Engineer: The target is the bacterial Death on curing protein, the toxin of a toxin-antitoxin pair.

Target sequence: MTPDFLSLAEVLEIHRDQIERYGGRPGIRDLGLVQSALAMPAAGFGGRYLHGDLFEMAAAYLFHIVRNHPFVDGNKRTGAVAALVFLSLNGMEIEAGEDMFEQTVRAVSEGKMDNSSIAEFFREHFAG

Starting minibinder: SKEEEREEAYEEMREGLRSGEEDFPAILVSGVRFLRRNGASQEERREFRREFFAEREEVRRRR

This is the structural model for those sequences.
Amino acid sequence: MTPDFLSLAEVLEIHRDQIERYGGRPGIRDLGLVQSALAMPAAGFGGRYLHGDLFEMAAAYLFHIVRNHPFVDGNKRTGAVAALVFLSLNGMEIEAGEDMFEQTVRAVSEGKMDNSSIAEFFREHFAG
Amino acid sequence: SKEEEREEAYEEMREGLRSGEEDFPAILVSGVRFLRRNGASQEERREFRREFFAEREEVRRRR
Repeated sequence: MTPDFLSLAEVLEIHRDQIERYGGRPGIRDLGLVQSALAMPAAGFGGRYLHGDLFEMAAAYLFHIVRNHPFVDGNKRTGAVAALVFLSLNGMEIEAGEDMFEQTVRAVSEGKMDNSSIAEFFREHFAG
Repeated sequence: SKEEEREEAYEEMREGLRSGEEDFPAILVSGVRFLRRNGASQEERREFRREFFAEREEVRRRR
């Protein structure tokens, strides 16, 4: 079954909503960097995904949106929400304390966690 | 019934988006989760998602 990936339009709307609701400056710093980040979850070669499961794919949303810094503000929040929305659309529920998840996202932005580490975090907190 | 549950999910989605009181990712996730738990197929959930984003764009055009 093909995973339900997020489109560019959907991620841009997530970002817009997060800025409008929770604050920050609107705007896209570099659309190409958004597009590059969103290409990673479904990336693959020869009909096979680069990322082996849904948790790796979700980690790719968080990692690349945060690290590419494609928006003026809201990169951490957008990356976090995109990853969680992707998991939920595909039937995976994550149960982690809000503080713990925020610390994880901050660690990603500080270069302390890679894609595999983020995926492990999601697996450890997968509710079902 | 299954069809009544879908109708309820669509109505809750529209109401939530038009009110503007909840963040829209939460509304989307709740709707998809509800549909999944009530037996909706992947294609039915994808249709809901498409309608969700179409409704969101419509709400923005009116504001």

Where is the site?

Analyst: It spans the target's N-terminal loop, a helix carrying E10, E13, I14, D17 and R21, and another carrying V81, V85, S88 and L89, with E93 just beyond. All structures and binding outcomes here are computed predictions, not measurements.

Engineer: Each trial makes substitutions in the best design so far. Does V32M + Q42V improve binding?

Analyst: No, the prediction is roughly neutral. In binder helix 2, methionine keeps valine's contact with target L89. In helix 3, V42 gives up glutamine's hydrogen bonds to target T2 and D4, while binder R37 gains a salt bridge to target E93. Losses and gains may offset. The starting design stays.

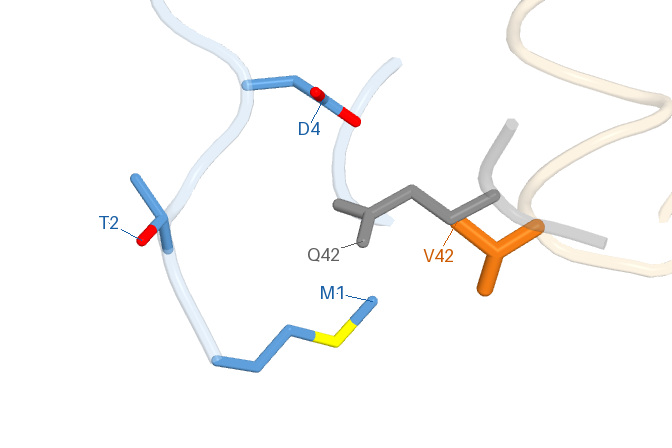
Q42V near target M1, T2 and D4, with the old side chain gray, the new one orange and target residues blue. The close-ups each come from a single predicted structure, whose polar contacts are dashed; the text counts only contacts that most of the models share.

Engineer: With V29T + R49L, would binding suffer?

Analyst: Yes, severely in the prediction, with no reliable placement of the binder. V29 lies against target V85 and S88, where threonine adds polarity. In helix 3, R49 bonds to target E10 and the F5 backbone, which a leucine side chain cannot do. Either loss could be responsible.

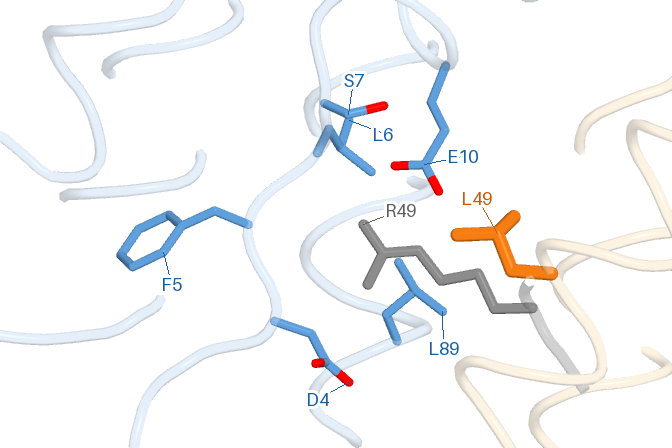
R49L near target F5, E10 and L89.

Engineer: Tighter or looser after L28K + R46P?

Analyst: Predicted to be much looser, with no dependable pose. Lysine puts a charge beside the hydrophobic target V85 and L89, which L28 only grazes. Proline removes R46's bonds to target D4 and the T2 backbone, and may distort binder helix 3.

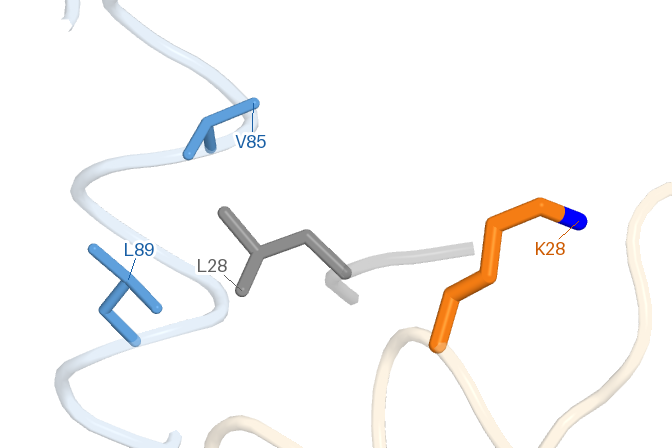
L28K, laid onto the earlier design's pose, near target V85 and L89.

Engineer: In your view, does R33M make the binder stick better?

Analyst: No, predicted binding stays about where it was. Arginine's salt bridge to target E93 gives way to methionine resting against target S88 and E93. Binder R37 picks up the bridge, which may explain the tolerance.

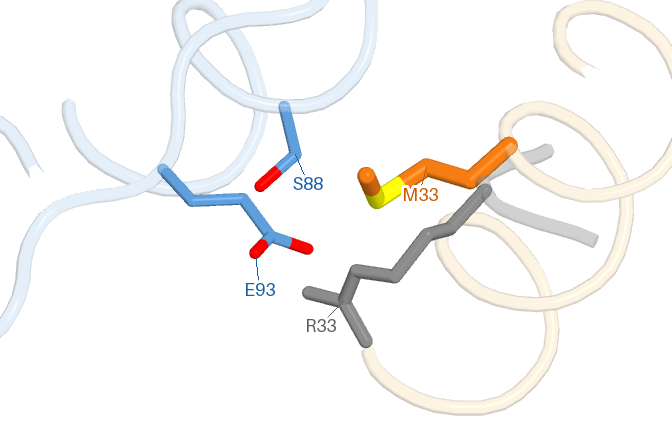
R33M near target S88 and E93.

Engineer: Does R33L + R56E improve binding?

Analyst: No, predicted binding is far worse, and the pose is uncertain. R56, in helix 3, forms salt bridges with target E13 and D17, so glutamate would turn attraction into repulsion. Since position 33 can lose its charge, R56E is the likelier cause, though it isn't isolated.

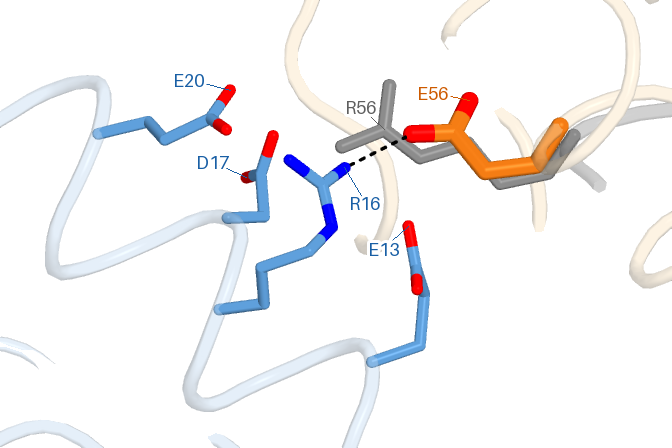
R56E near target E13, R16, D17 and E20.

Engineer: Would binding suffer with E22W + F24D?

Analyst: Yes, heavily in the prediction, with no trustworthy pose. Binder loop residue E22 reaches target R21 through its backbone. F24, early in helix 2, lies across target E13, I14 and D17. Aspartate replaces that ring with a negative charge between acids, a plausible cause, though the bulky tryptophan may contribute.

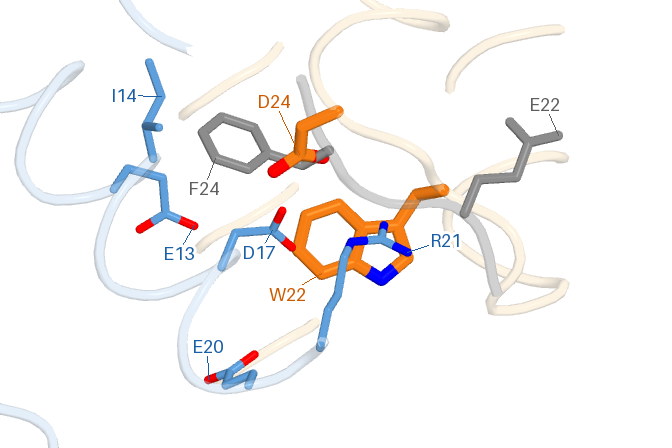
E22W + F24D near target E13, I14, D17 and R21.

Engineer: Tighter or looser after V32S?

Analyst: Looser, as modelled. Valine sits against target L89, whereas the small, polar serine hardly reaches it. With methionine tolerated in the earlier pair, this position appears to need hydrophobic bulk.

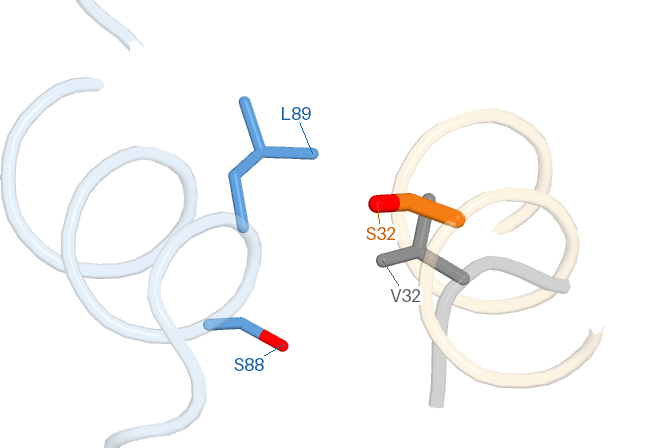
V32S near target S88 and L89.

Engineer: Does D23S + P25G make the binder stick better?

Analyst: No, it is predicted to bind far worse and finds no convincing pose. Serine removes a like charge near target D17, but also shortens a loop side chain resting on target R21. Glycine drops proline's contact with target V81 and may leave the start of binder helix 2 too flexible.

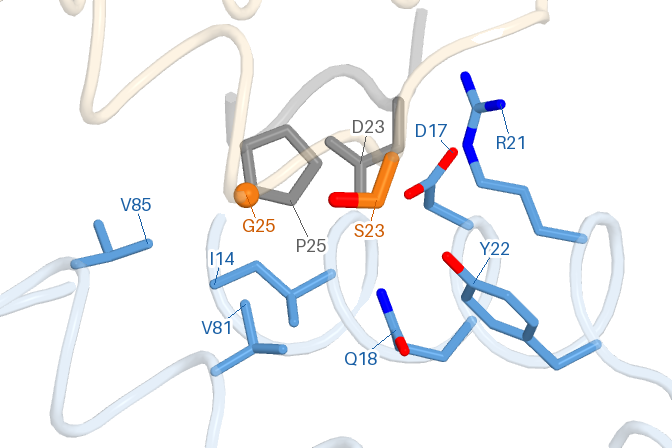
D23S + P25G near target D17, R21, V81 and V85.

Engineer: Does R33K + Q42E improve binding?

Analyst: No, the prediction is worse. Lysine keeps the bridge to target E93. Glutamate retains contact with target M1 but loses the hydrogen bonds to T2 and D4, and binder R49 leaves target L89. An acid near target D4 is the more likely problem.

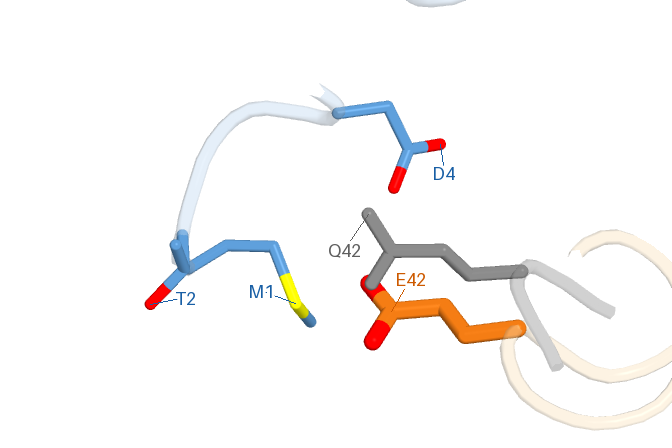
Q42E near target M1, T2 and D4.

Engineer: Would R46L + R49W hurt binding?

Analyst: Yes, the predicted loss is large, and no pose is credible. These helix 3 arginines bond to target D4, E10 and the backbone of T2 and F5. Replacing both with largely hydrophobic side chains probably leaves those polar groups poorly partnered.

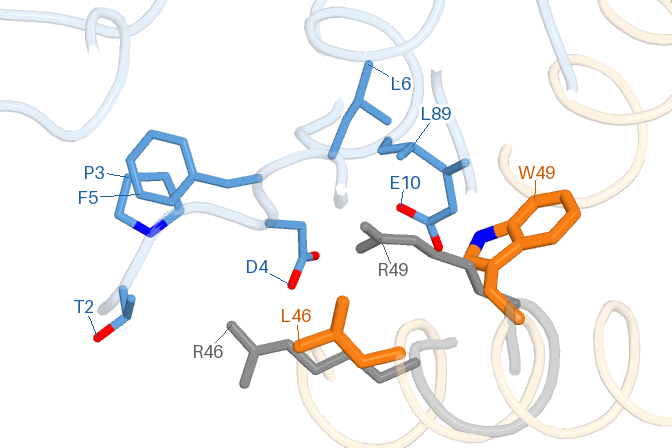
R46L + R49W, laid onto the earlier design's pose, near target T2, D4, F5 and E10.

Engineer: Tighter or looser after R60W?

Analyst: The prediction is looser. Near the end of helix 3, tryptophan still touches target R16 but forfeits arginine's salt bridges to target E13 and E20. Binder F24 also loses its backbone bond to target D17. The bridges seem to outweigh any repulsion from target R16.

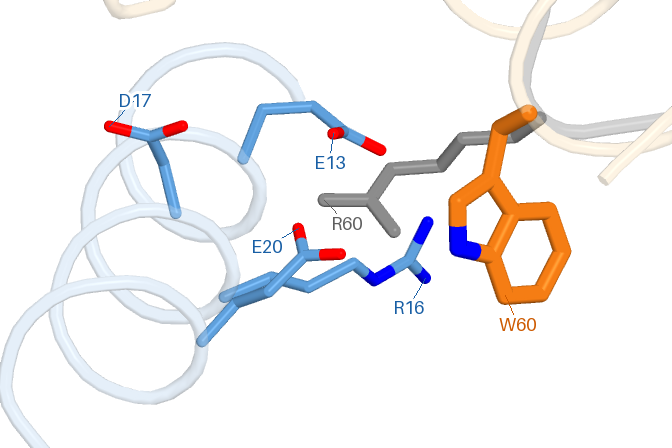
R60W near target E13, R16 and E20.

Engineer: Does V29S + Q42V give a better grip?

Analyst: No, a far weaker one is predicted. Serine mostly loses valine's contact with target V85 and S88, and V42 only brushes target D4. Q42V was part of a neutral pair earlier, so suspicion falls on losing hydrophobic contact at position 29.

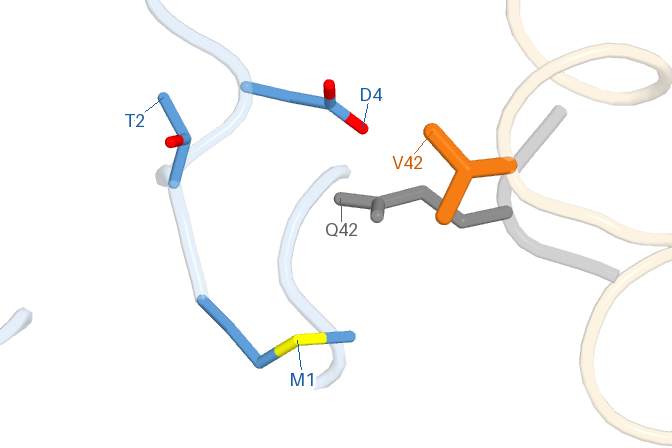
Q42V near target M1, T2 and D4.

Engineer: Does Q42Y improve binding?

Analyst: No, it is predicted to worsen it. The ring leans on target T2 and D4 without glutamine's hydrogen bonds. Farther away, binder G20 and F24 lose backbone bonds to target R21 and D17, suggesting that the bulk shifts the binder.

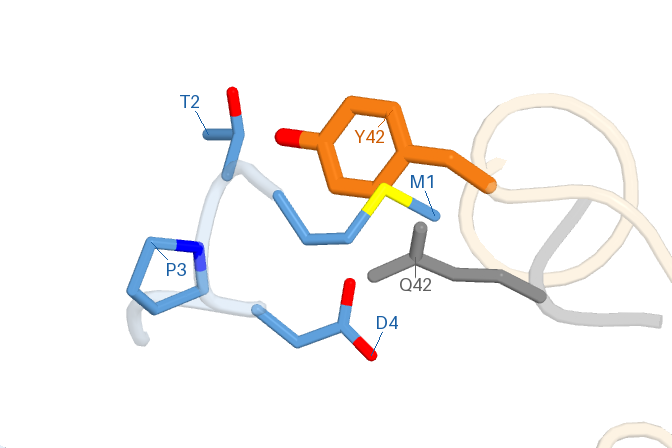
Q42Y near target M1, T2, P3 and D4.

Engineer: Would binding suffer with F24W?

Analyst: Yes, greatly, by the prediction. Tryptophan still covers target E13, I14 and D17, but binder G20 and D23 lose target R21, and binder P25 loses target V81. Despite new contacts elsewhere, the larger ring may be prying this end away.

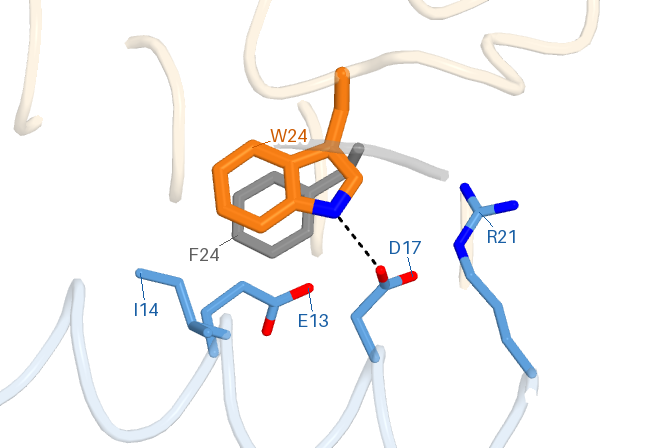
F24W near target E13, I14, D17 and R21.

Engineer: Tighter or looser after P25A + E57L?

Analyst: Predicted to be much tighter, making this the best design so far. Alanine only skims target V81 and V85, where proline rested on V81. Position 57, in helix 3, has no lasting target contact before or after. The contacts don't explain the gain. Both new residues favor helices and might steady the binder, but neither can be credited alone.

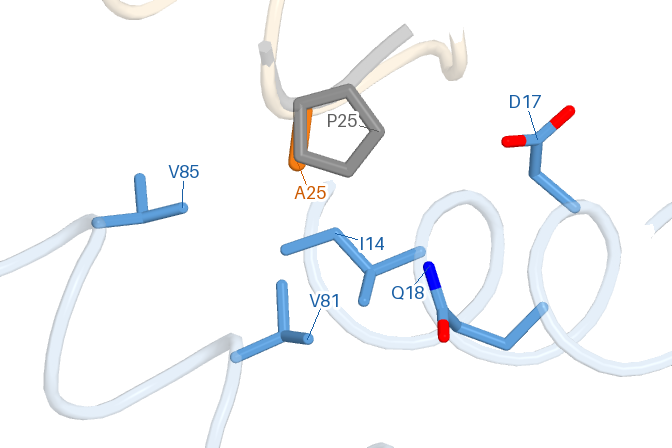
P25A near target I14, V81 and V85.

Engineer: On that new base, does R33T + F53L make it stick better?

Analyst: No, predicted binding is about level, so the pair isn't kept. Threonine loses the bridge to target E93, while leucine preserves phenylalanine's helix 3 contacts with target A9 and E13. Binder R45 gains a bridge to target D4. Apparently position 53 can manage without a ring.

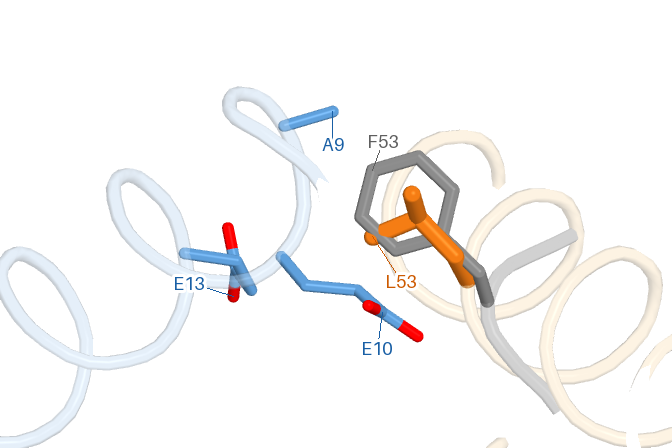
F53L near target A9, E10 and E13.

Engineer: Does F24Y improve binding?

Analyst: Yes, in the prediction, and it becomes the best design so far. Tyrosine keeps the contacts with target E13, I14 and D17, including the backbone bond. No new contact explains the gain, but a phenylalanine-sized ring with a hydroxyl may suit this acidic rim without tryptophan's width.

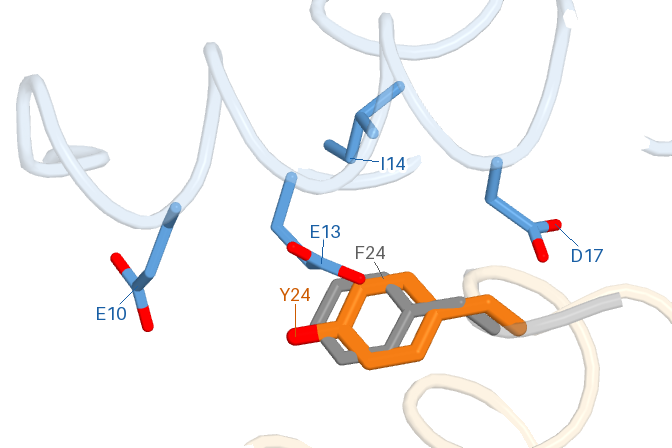
F24Y near target E10, E13, I14 and D17.

Engineer: Would binding suffer with G20E?

Analyst: Yes, it is predicted to drop sharply. This binder loop position keeps its backbone bond to target R21 but gains no salt bridge, and binder R49 loses one it had formed with target D4. That hardly explains so large a drop; perhaps the turn needs glycine's backbone freedom.

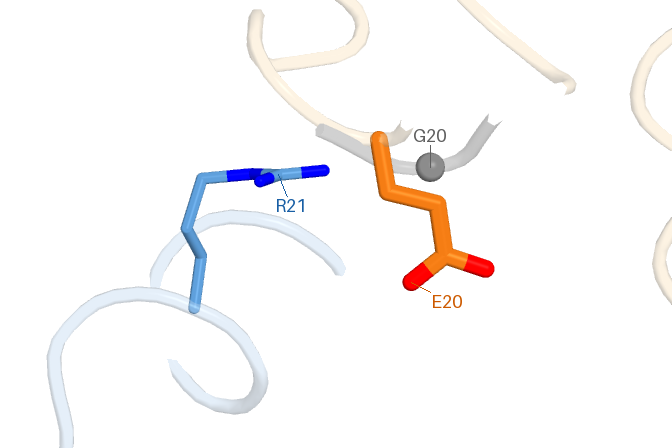
G20E near target R21.

Engineer: Tighter or looser after E5I + R49H?

Analyst: Tighter, as predicted, and both substitutions are kept. Position 5, in binder helix 1, stays clear of the target. Histidine trades arginine's salt bridges for hydrogen bonds to target D4 and E10, dropping the F5 backbone bond but still touching L89. Binder Y24 now hydrogen-bonds to target E10, while Q42 loses its hydrogen bonds. A compact polar ring may fit well here, though I5 could contribute indirectly.

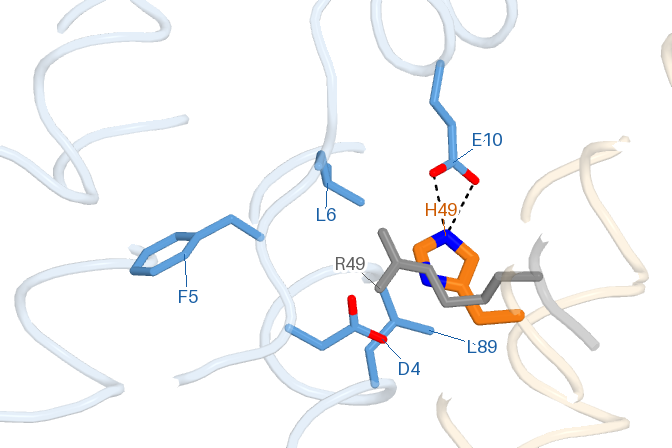
R49H near target D4, F5, E10 and L89.

Engineer: Which design is best overall?

Analyst: The one carrying E5I + F24Y + P25A + R49H + E57L. It is predicted to bind far better than the start, with a confidently modelled interface.

Final sequence: SKEEIREEAYEEMREGLRSGEEDYAAILVSGVRFLRRNGASQEERREFHREFFAERLEVRRRR

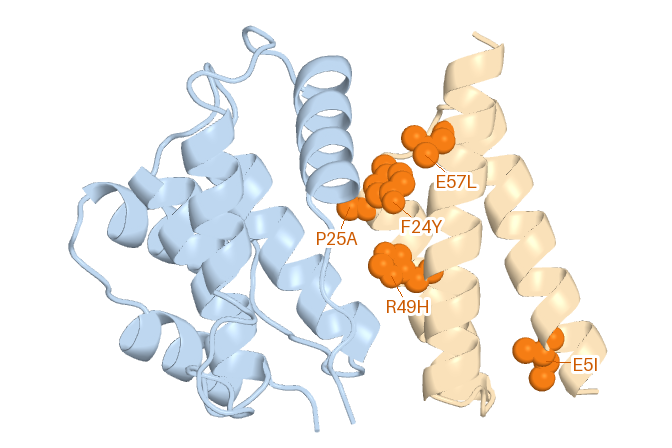
The final complex, with the target pale blue, the binder pale orange and side chains that differ from the start as orange spheres.

Engineer: So what does this target want from a binder?

Analyst: The predictions favor hydrophobic side chains at binder 28, 29 and 32 against target V85, S88 and L89, tyrosine at 24 over target I14, and glycine at 20 beside target R21. Along the target's acidic face, they favor hydrogen-bond donors at binder 46 and 49, with histidine at 49 in the best design, and arginines at 56 and 60 facing target E13, D17 and E20. Alanine at 25 with leucine at 57 is favored as a pair, while 33 and 53 appear more forgiving.

They disfavor serine at binder 32, tryptophan at 24 or 60, tyrosine at 42 and glutamate at 20. Evidence from paired substitutions also argues against polar residues at 28 and 29, acids facing the target's acids, glycine at 25, proline at 46 and hydrophobic replacements at 46 and 49.